We begin with a nanobody of 118 residues and its target, immunity protein 30 of a polymorphic toxin system from Micromonospora pisi. The starting design does not settle anywhere on the target with confidence. Every complex here is a computer model, and every binding outcome is a prediction drawn from it.

The target sequence, possibly one domain of the protein: MVITSFRHIVTRVGEALEAQFPGVNYEEIEPDLRSLVAVVTGHPRHTADFEEEFISLLQSDNPGKTEILQYSMHLLRWPSVRAATENLLLVSDDPRAARTFERILEAFEPDWEDRDLFADFRS

The starting nanobody: QVQLVQSGGGLVQAGGSLRLSCAASVRDFDLTLFGWYRQAPGKQRELVADILTSNLSGYADSGKGRFTISRDNAKNTVYLQMNRLKPEDTAVYYCHAFDLLDEDDEAWGQGTQVTVSS

Backbone model:
Amino acid sequence: MVITSFRHIVTRVGEALEAQFPGVNYEEIEPDLRSLVAVVTGHPRHTADFEEEFISLLQSDNPGKTEILQYSMHLLRWPSVRAATENLLLVSDDPRAARTFERILEAFEPDWEDRDLFADFRS
Amino acid sequence: QVQLVQSGGGLVQAGGSLRLSCAASVRDFDLTLFGWYRQAPGKQRELVADILTSNLSGYADSGKGRFTISRDNAKNTVYLQMNRLKPEDTAVYYCHAFDLLDEDDEAWGQGTQVTVSS
Repeated sequence: MVITSFRHIVTRVGEALEAQFPGVNYEEIEPDLRSLVAVVTGHPRHTADFEEEFISLLQSDNPGKTEILQYSMHLLRWPSVRAATENLLLVSDDPRAARTFERILEAFEPDWEDRDLFADFRS
Repeated sequence: QVQLVQSGGGLVQAGGSLRLSCAASVRDFDLTLFGWYRQAPGKQRELVADILTSNLSGYADSGKGRFTISRDNAKNTVYLQMNRLKPEDTAVYYCHAFDLLDEDDEAWGQGTQVTVSS
């Protein structure tokens, strides 16, 4: 049940970002990113399931995966998701996919290039 | 405890419209995710529409362009507006809620029958 709600939020955020391309409005989806993290932190007994979901998202074509993973991992900083992203970058032979994984990894640091796109993280 | 009380529904001719309502008794309406599902006899329950806390909504192909989900925060109520109804829309419709902050994180309404005649 919590996994179903996690997946619904991820799907709808991806659809919203795809519909707004190329002029993405982060203000429209950032409340849903907060809700996603609230689901995750509110159900710690399901952490392993959520790790699996984030790793599955890394490997998907979801249009919002960069934004979802950057926002979530900046707050959660889960070593398992970081390691999975590093491994995918290491074995990638697609420059676009490699760049996506690099951008996601940057969000694990306190300061990174895309940080100010998110209202919650602006200094 | 999340509690959902549905209203609306009934018998309508093809091409007609109905508005289903779901009054939610929840801890925090703004931190609750809502959806509408339906179940025809002998079939599995299927998603019709859902709406996020930001009011982003999604629709199954069967109702896309005809159905609209919405929420009224002042009344703690979620709606499904169904237009241009077809006989294949005949089903029991269920309101669904997921409370982001509660370990008992899911609730269903009691169901309401929608019957669309030719």

Numbering runs sequentially along each chain, not by an antibody scheme. Every edit is to the nanobody, and each design is compared with the baseline, the best so far.

## Design 1: positions 54 and 104

We change S to G at position 54, in CDR2, and D to E at position 104, in CDR3. The pair is predicted to strengthen binding greatly. A defined pose appears, with the backbone of G54 hydrogen bonding to the target's D32, while E104 makes no lasting contact. Glycine may let the loop turn toward D32, though neither edit is tested alone. Both enter the baseline.

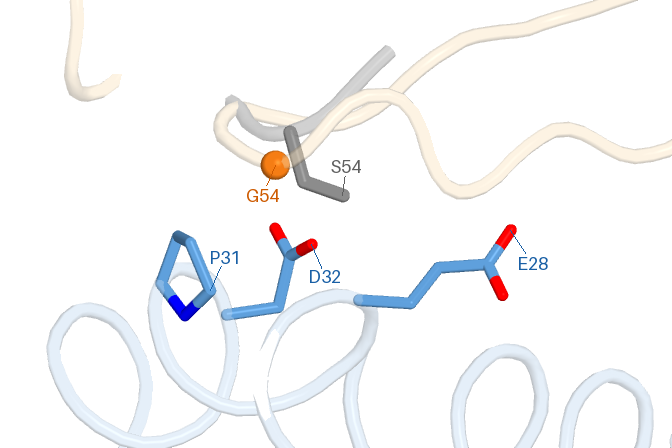
S to G at position 54 near the target's E28, P31 and D32, with the old side chain gray, the new one orange and target residues blue. Throughout, dashed lines are the polar contacts of just the one model drawn; the text follows the consensus of the predictions, so the two can differ.

## Design 2: positions 33 and 53

L to V at position 33, in CDR1, together with T to I at position 53, in CDR2, scores far below the baseline. The shorter V33 no longer rests against the target's H8. I53 keeps the backbone hydrogen bond to the target's D32 but, lacking a hydroxyl, loses the one to S35. The nanobody's L31 also leaves S35. We cannot separate these costs, and we keep neither edit.

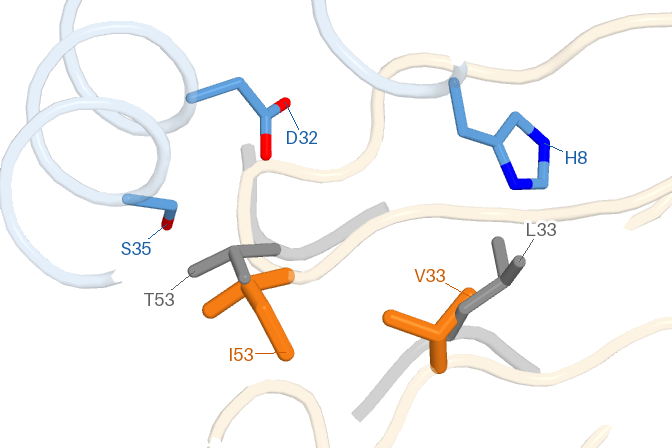
T to I at position 53 and L to V at position 33, with the target's H8, D32 and S35.

## Design 3: positions 100 and 103

In CDR3 we try L to T at position 100 and E to L at position 103. This design is predicted to bind much worse, and its placement becomes uncertain. In the baseline, L100 lies against the target's S5 and bonds to it through the backbone, while E103 hydrogen bonds to the backbone of the target's M1. Leucine's side chain cannot do that, which may be part of the loss.

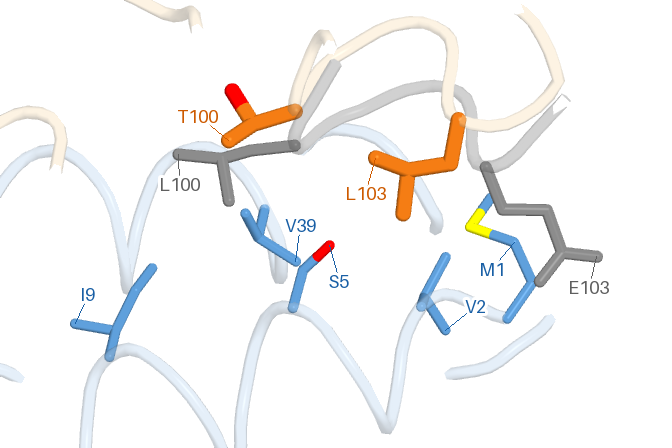
E to L at position 103 and L to T at position 100, laid onto the earlier pose beside the target's M1, V2, S5, I9 and V39.

## Design 4: position 100

On its own, L to V at position 100 is expected to hurt considerably. The residue leaves the target's S5, packs against V39 and forms a backbone hydrogen bond to H43. Its neighbor L101 loses those very contacts, suggesting that CDR3 has slipped along the surface. We stay with leucine.

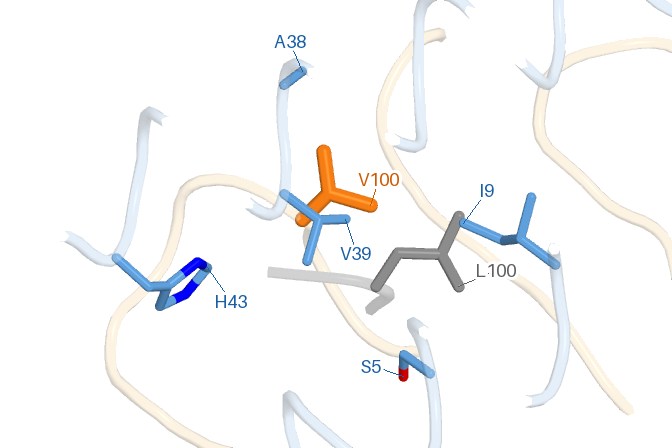
L to V at position 100, with the target's S5, I9, A38, V39 and H43.

## Design 5: position 52

Next is L to V at position 52, in CDR2, which is far inferior by the score. L52 nestles among the target's H8, I9, R12 and D32, whereas valine keeps only R12 and D32. Hydrocarbon can pack well against the stems of charged residues, but valine is apparently too short to fill the whole site.

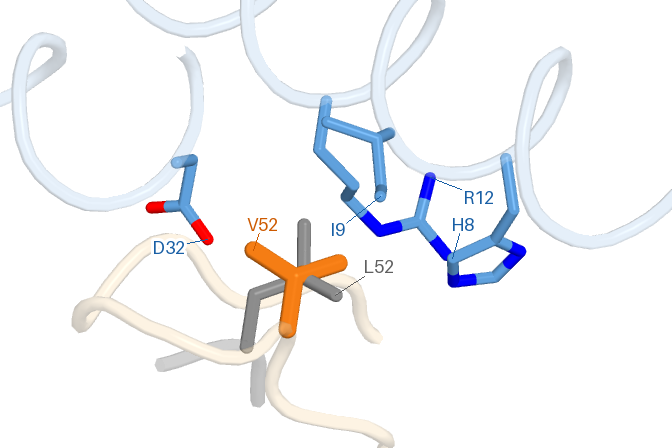
L to V at position 52, among the target's H8, I9, R12 and D32.

## Design 6: positions 53 and 100

T to N at position 53 and L to Q at position 100 are together predicted to weaken binding sharply. No reliable pose remains. Asparagine may not reproduce the hydrogen bond from T53 to the target's S35, and glutamine puts a polar amide where leucine packed against the target's S5. Either could be responsible.

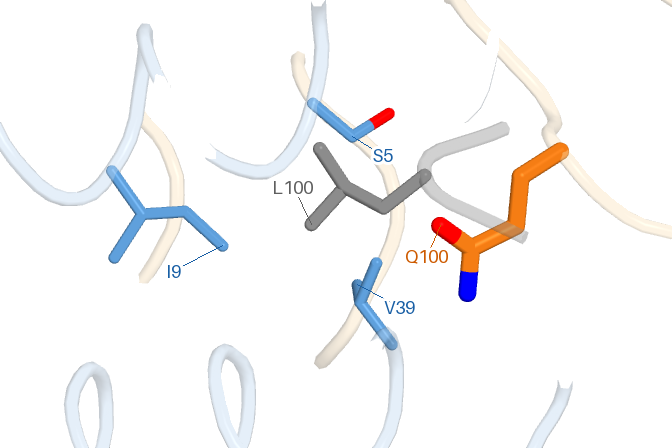
L to Q at position 100, laid onto the earlier pose near the target's S5, I9 and V39.

## Design 7: positions 55 and 98

Now we make N to G at position 55, in CDR2, and F to V at position 98, in CDR3. The result scores above the baseline. Position 55 only grazes the target's D32 before and after, and position 98 gives up a faint touch on the target's S5.

Nearby, the nanobody's L56 gains a backbone hydrogen bond to D32, while L52 loses the target's H8 and L100 leaves S5. A second glycine may help CDR2 curl around the aspartate, though the valine could also contribute. Both edits are carried forward.

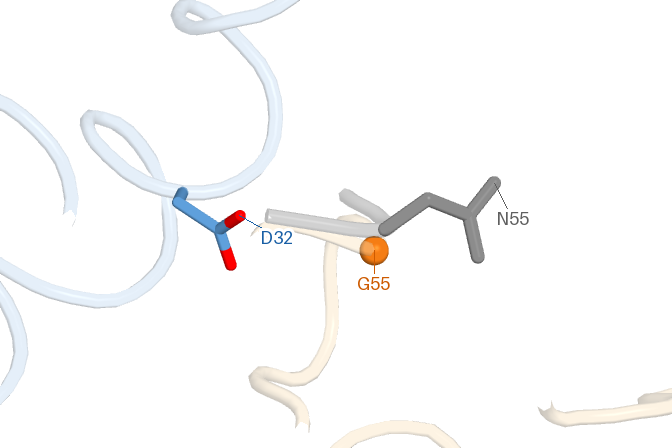
N to G at position 55, beside the target's D32.

## Design 8: position 57

With S to Y at position 57, in CDR2, the design is predicted to bind far worse. Serine brushes the target's R12, and tyrosine merely brushes R12 and E15. The big ring finds no firm packing, but the contacts do not explain so large a drop.

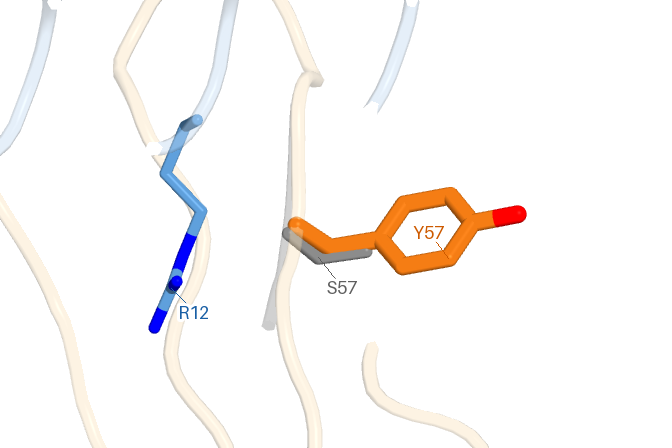
S to Y at position 57, near the target's R12.

## Design 9: position 52

L to N at position 52 scores well below the baseline, and the model can no longer place the nanobody with confidence. Asparagine is close to leucine in size but polar. It is probably a poor partner for the target's I9 and the hydrocarbon stem of R12.

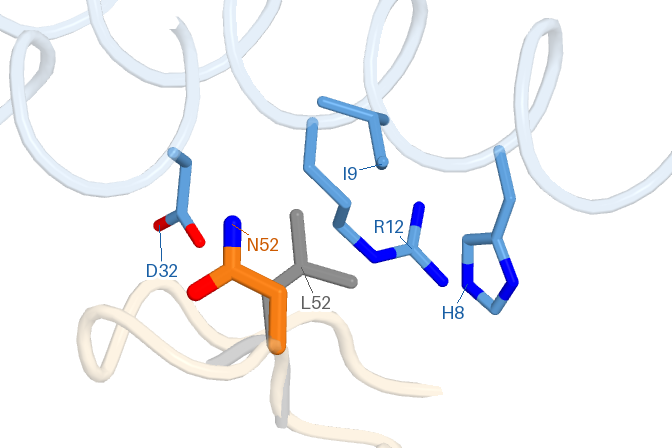
L to N at position 52, laid onto the earlier pose among the target's H8, I9, R12 and D32.

## Design 10: positions 50 and 54

Two CDR2 edits, D to T at position 50 and G to R at position 54, are expected to hurt badly. The pose is lost. D50 had a hydrogen bond to the target's H8 and a salt bridge with R12, and neutral threonine cannot form that bridge. Arginine might seem a natural partner for the target's D32, but G54 binds it through the backbone, and a long side chain may crowd the turn.

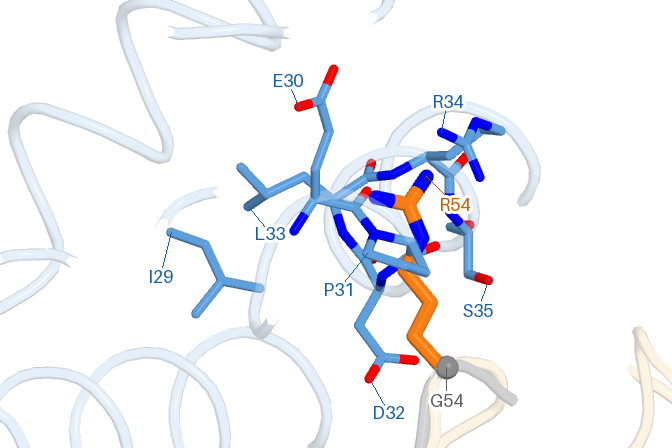
G to R at position 54, laid onto the earlier pose beside the target's I29 through S35.

## Design 11: position 52

L to Y at position 52 is predicted to weaken binding greatly, leaving no dependable pose. The space between the target's I9, R12 and D32 may be too tight for an aromatic ring. Taken with valine and asparagine, this suggests a site that selects for both shape and nonpolar character.

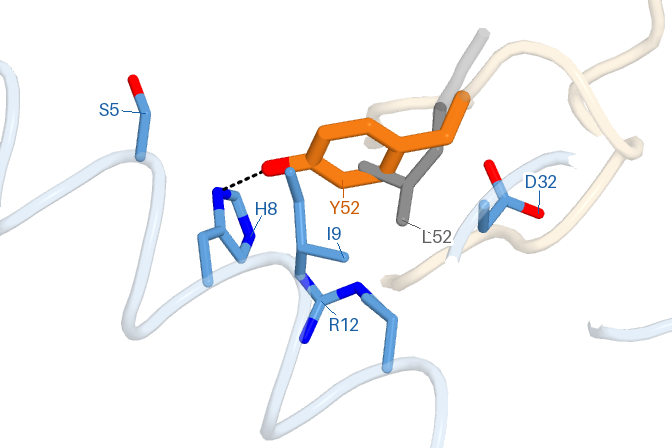
L to Y at position 52, with the target's S5, H8, I9, R12 and D32.

## Design 12: positions 52 and 100

Combining L to E at position 52 with L to I at position 100 gives a design that is much inferior by the score. Its placement is unresolved. Glutamate could in principle pair with the target's R12, but it also brings negative charge toward I9 and D32. That looks harsher than isoleucine replacing a leucine on the target's V39, although the edits are not separated.

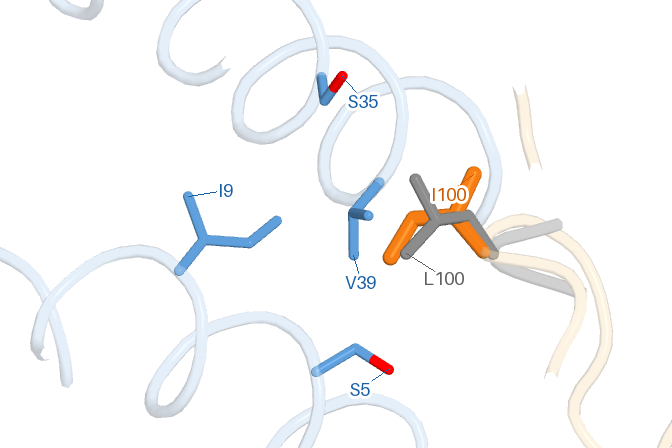
L to I at position 100, laid onto the earlier pose near the target's S5, I9, S35 and V39.

## Design 13: positions 33 and 100

L to A at position 33 with L to V at position 100 scores about level with the baseline. Position 33 loses only a light touch on the target's H8, which the nanobody's L52 now contacts. V100 rests on the target's V39 just as leucine did. Valine may be tolerated this time because position 100 has already left the target's S5, though A33 could play a part. The baseline stays.

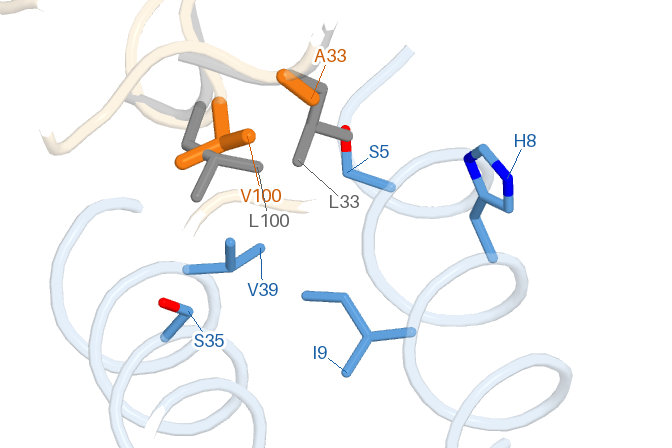
L to V at position 100 and L to A at position 33, with the target's S5, H8, I9, S35 and V39.

## Design 14: positions 50 and 100

We pair D to N at position 50 with L to I at position 100, and the design is predicted to bind much worse. N50 hydrogen bonds to the target's R12, but the salt bridge and the H8 contacts are gone. I100 keeps the target's V39 and adds S35, while the nanobody's E103 loses its bond to the target's M1. The missing charge is a plausible cause, without being isolated.

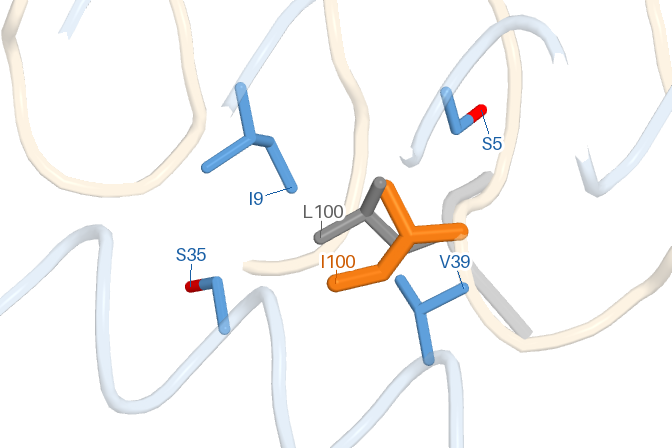
L to I at position 100, with the target's S5, I9, S35 and V39.

## Design 15: positions 57 and 58

S to A at position 57 and G to A at position 58, both in CDR2, score far below the baseline. A57 still skims the target's R12, and A58 packs against it more closely than glycine did. However, the nanobody's L56 loses its packing on the target's I29 and its backbone bond to D32. These small edits seem to displace the loop, and regained contacts with the target's H8 and S5 do not compensate.

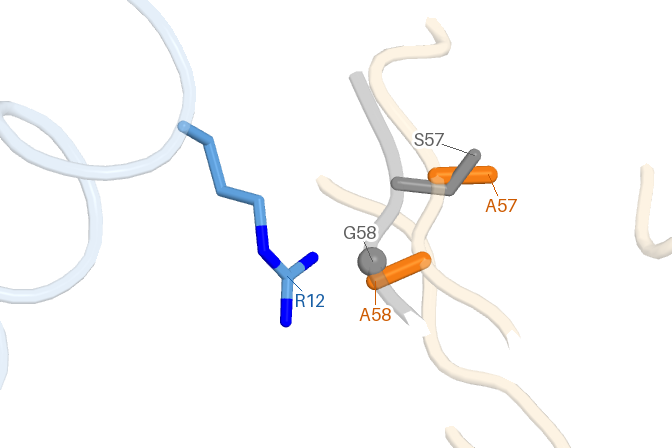
G to A at position 58 and S to A at position 57, beside the target's R12.

## Design 16: positions 53 and 55

T to D at position 53 plus G to Y at position 55 is expected to hurt severely, and no convincing pose survives. Both positions sit by the target's D32. A new aspartate may repel it, and tyrosine may deny the loop a turn that glycine allows.

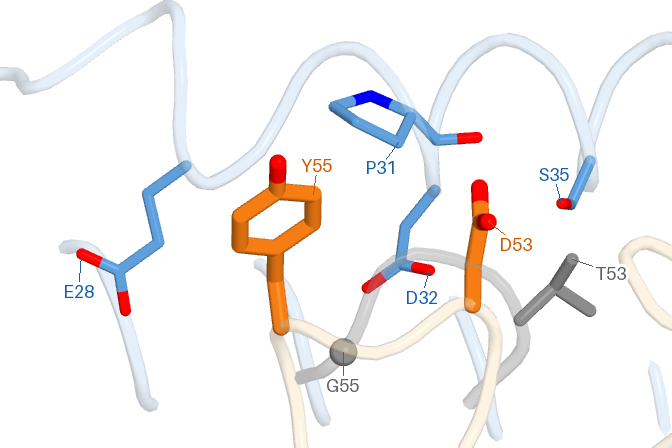
T to D at position 53 and G to Y at position 55, with the target's E28, P31, D32 and S35.

## Design 17: position 53

T to P at position 53 is far superior by the score. Position 53 gives up its backbone hydrogen bond to the target's D32 and now only lightly touches D32 and S35, while the nanobody's L52 regains the target's H8. The contacts alone do not account for the gain. Proline restricts the backbone, so it may hold CDR2 in a shape that fits. We keep it.

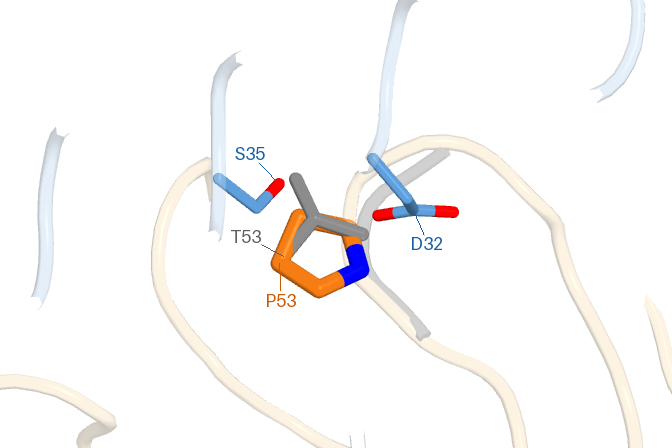
T to P at position 53, near the target's D32 and S35.

## What the target asks for

Design 17 is the best overall, with a confidently modeled interface, and is predicted to bind far better than the start. It carries P53, G54, G55, V98 and E104.

Its sequence: QVQLVQSGGGLVQAGGSLRLSCAASVRDFDLTLFGWYRQAPGKQRELVADILPGGLSGYADSGKGRFTISRDNAKNTVYLQMNRLKPEDTAVYYCHAVDLLDEEDEAWGQGTQVTVSS

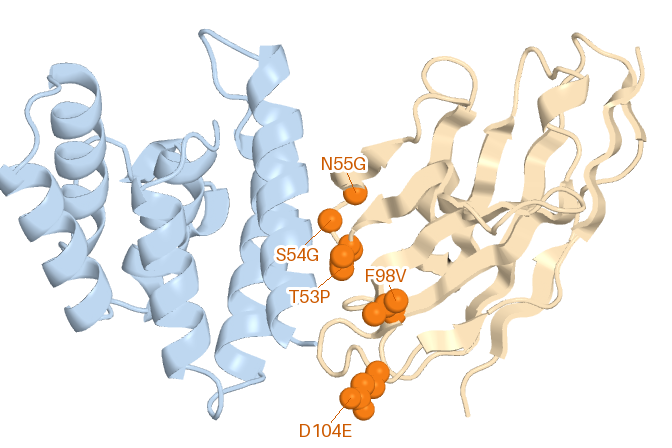
The final complex, with the target pale blue, the nanobody pale orange and side chains that differ from the start as orange spheres.

The predictions favor an interface centered on CDR2, set against a mostly helical face of the target. They favor a negative charge at nanobody position 50, where aspartate meets the target's H8 and R12, and leucine at 52, fitting among the target's H8, I9, R12 and D32. Proline at 53 and glycines at 54 and 55 make the preferred turn, with the backbones of 54, 55 and 56 bonding to the target's D32. The nanobody's L56 adds nonpolar packing along the target's R12, V13, E28 and I29.

Around this core, the nanobody's L31 rests on the target's A38, and its L33, which seems less critical, on H8. In CDR3, L101 holds the target's H43, and the polar E103 hydrogen bonds to the target's M1, V2 and S5.

The predictions argue against smaller, polar or aromatic residues at nanobody position 52, and against tyrosine at 57. Less directly, since these edits came in pairs, they disfavor removing the charge at 50 or 103, placing a polar residue at 100, or enlarging the glycines at 54, 55 and 58.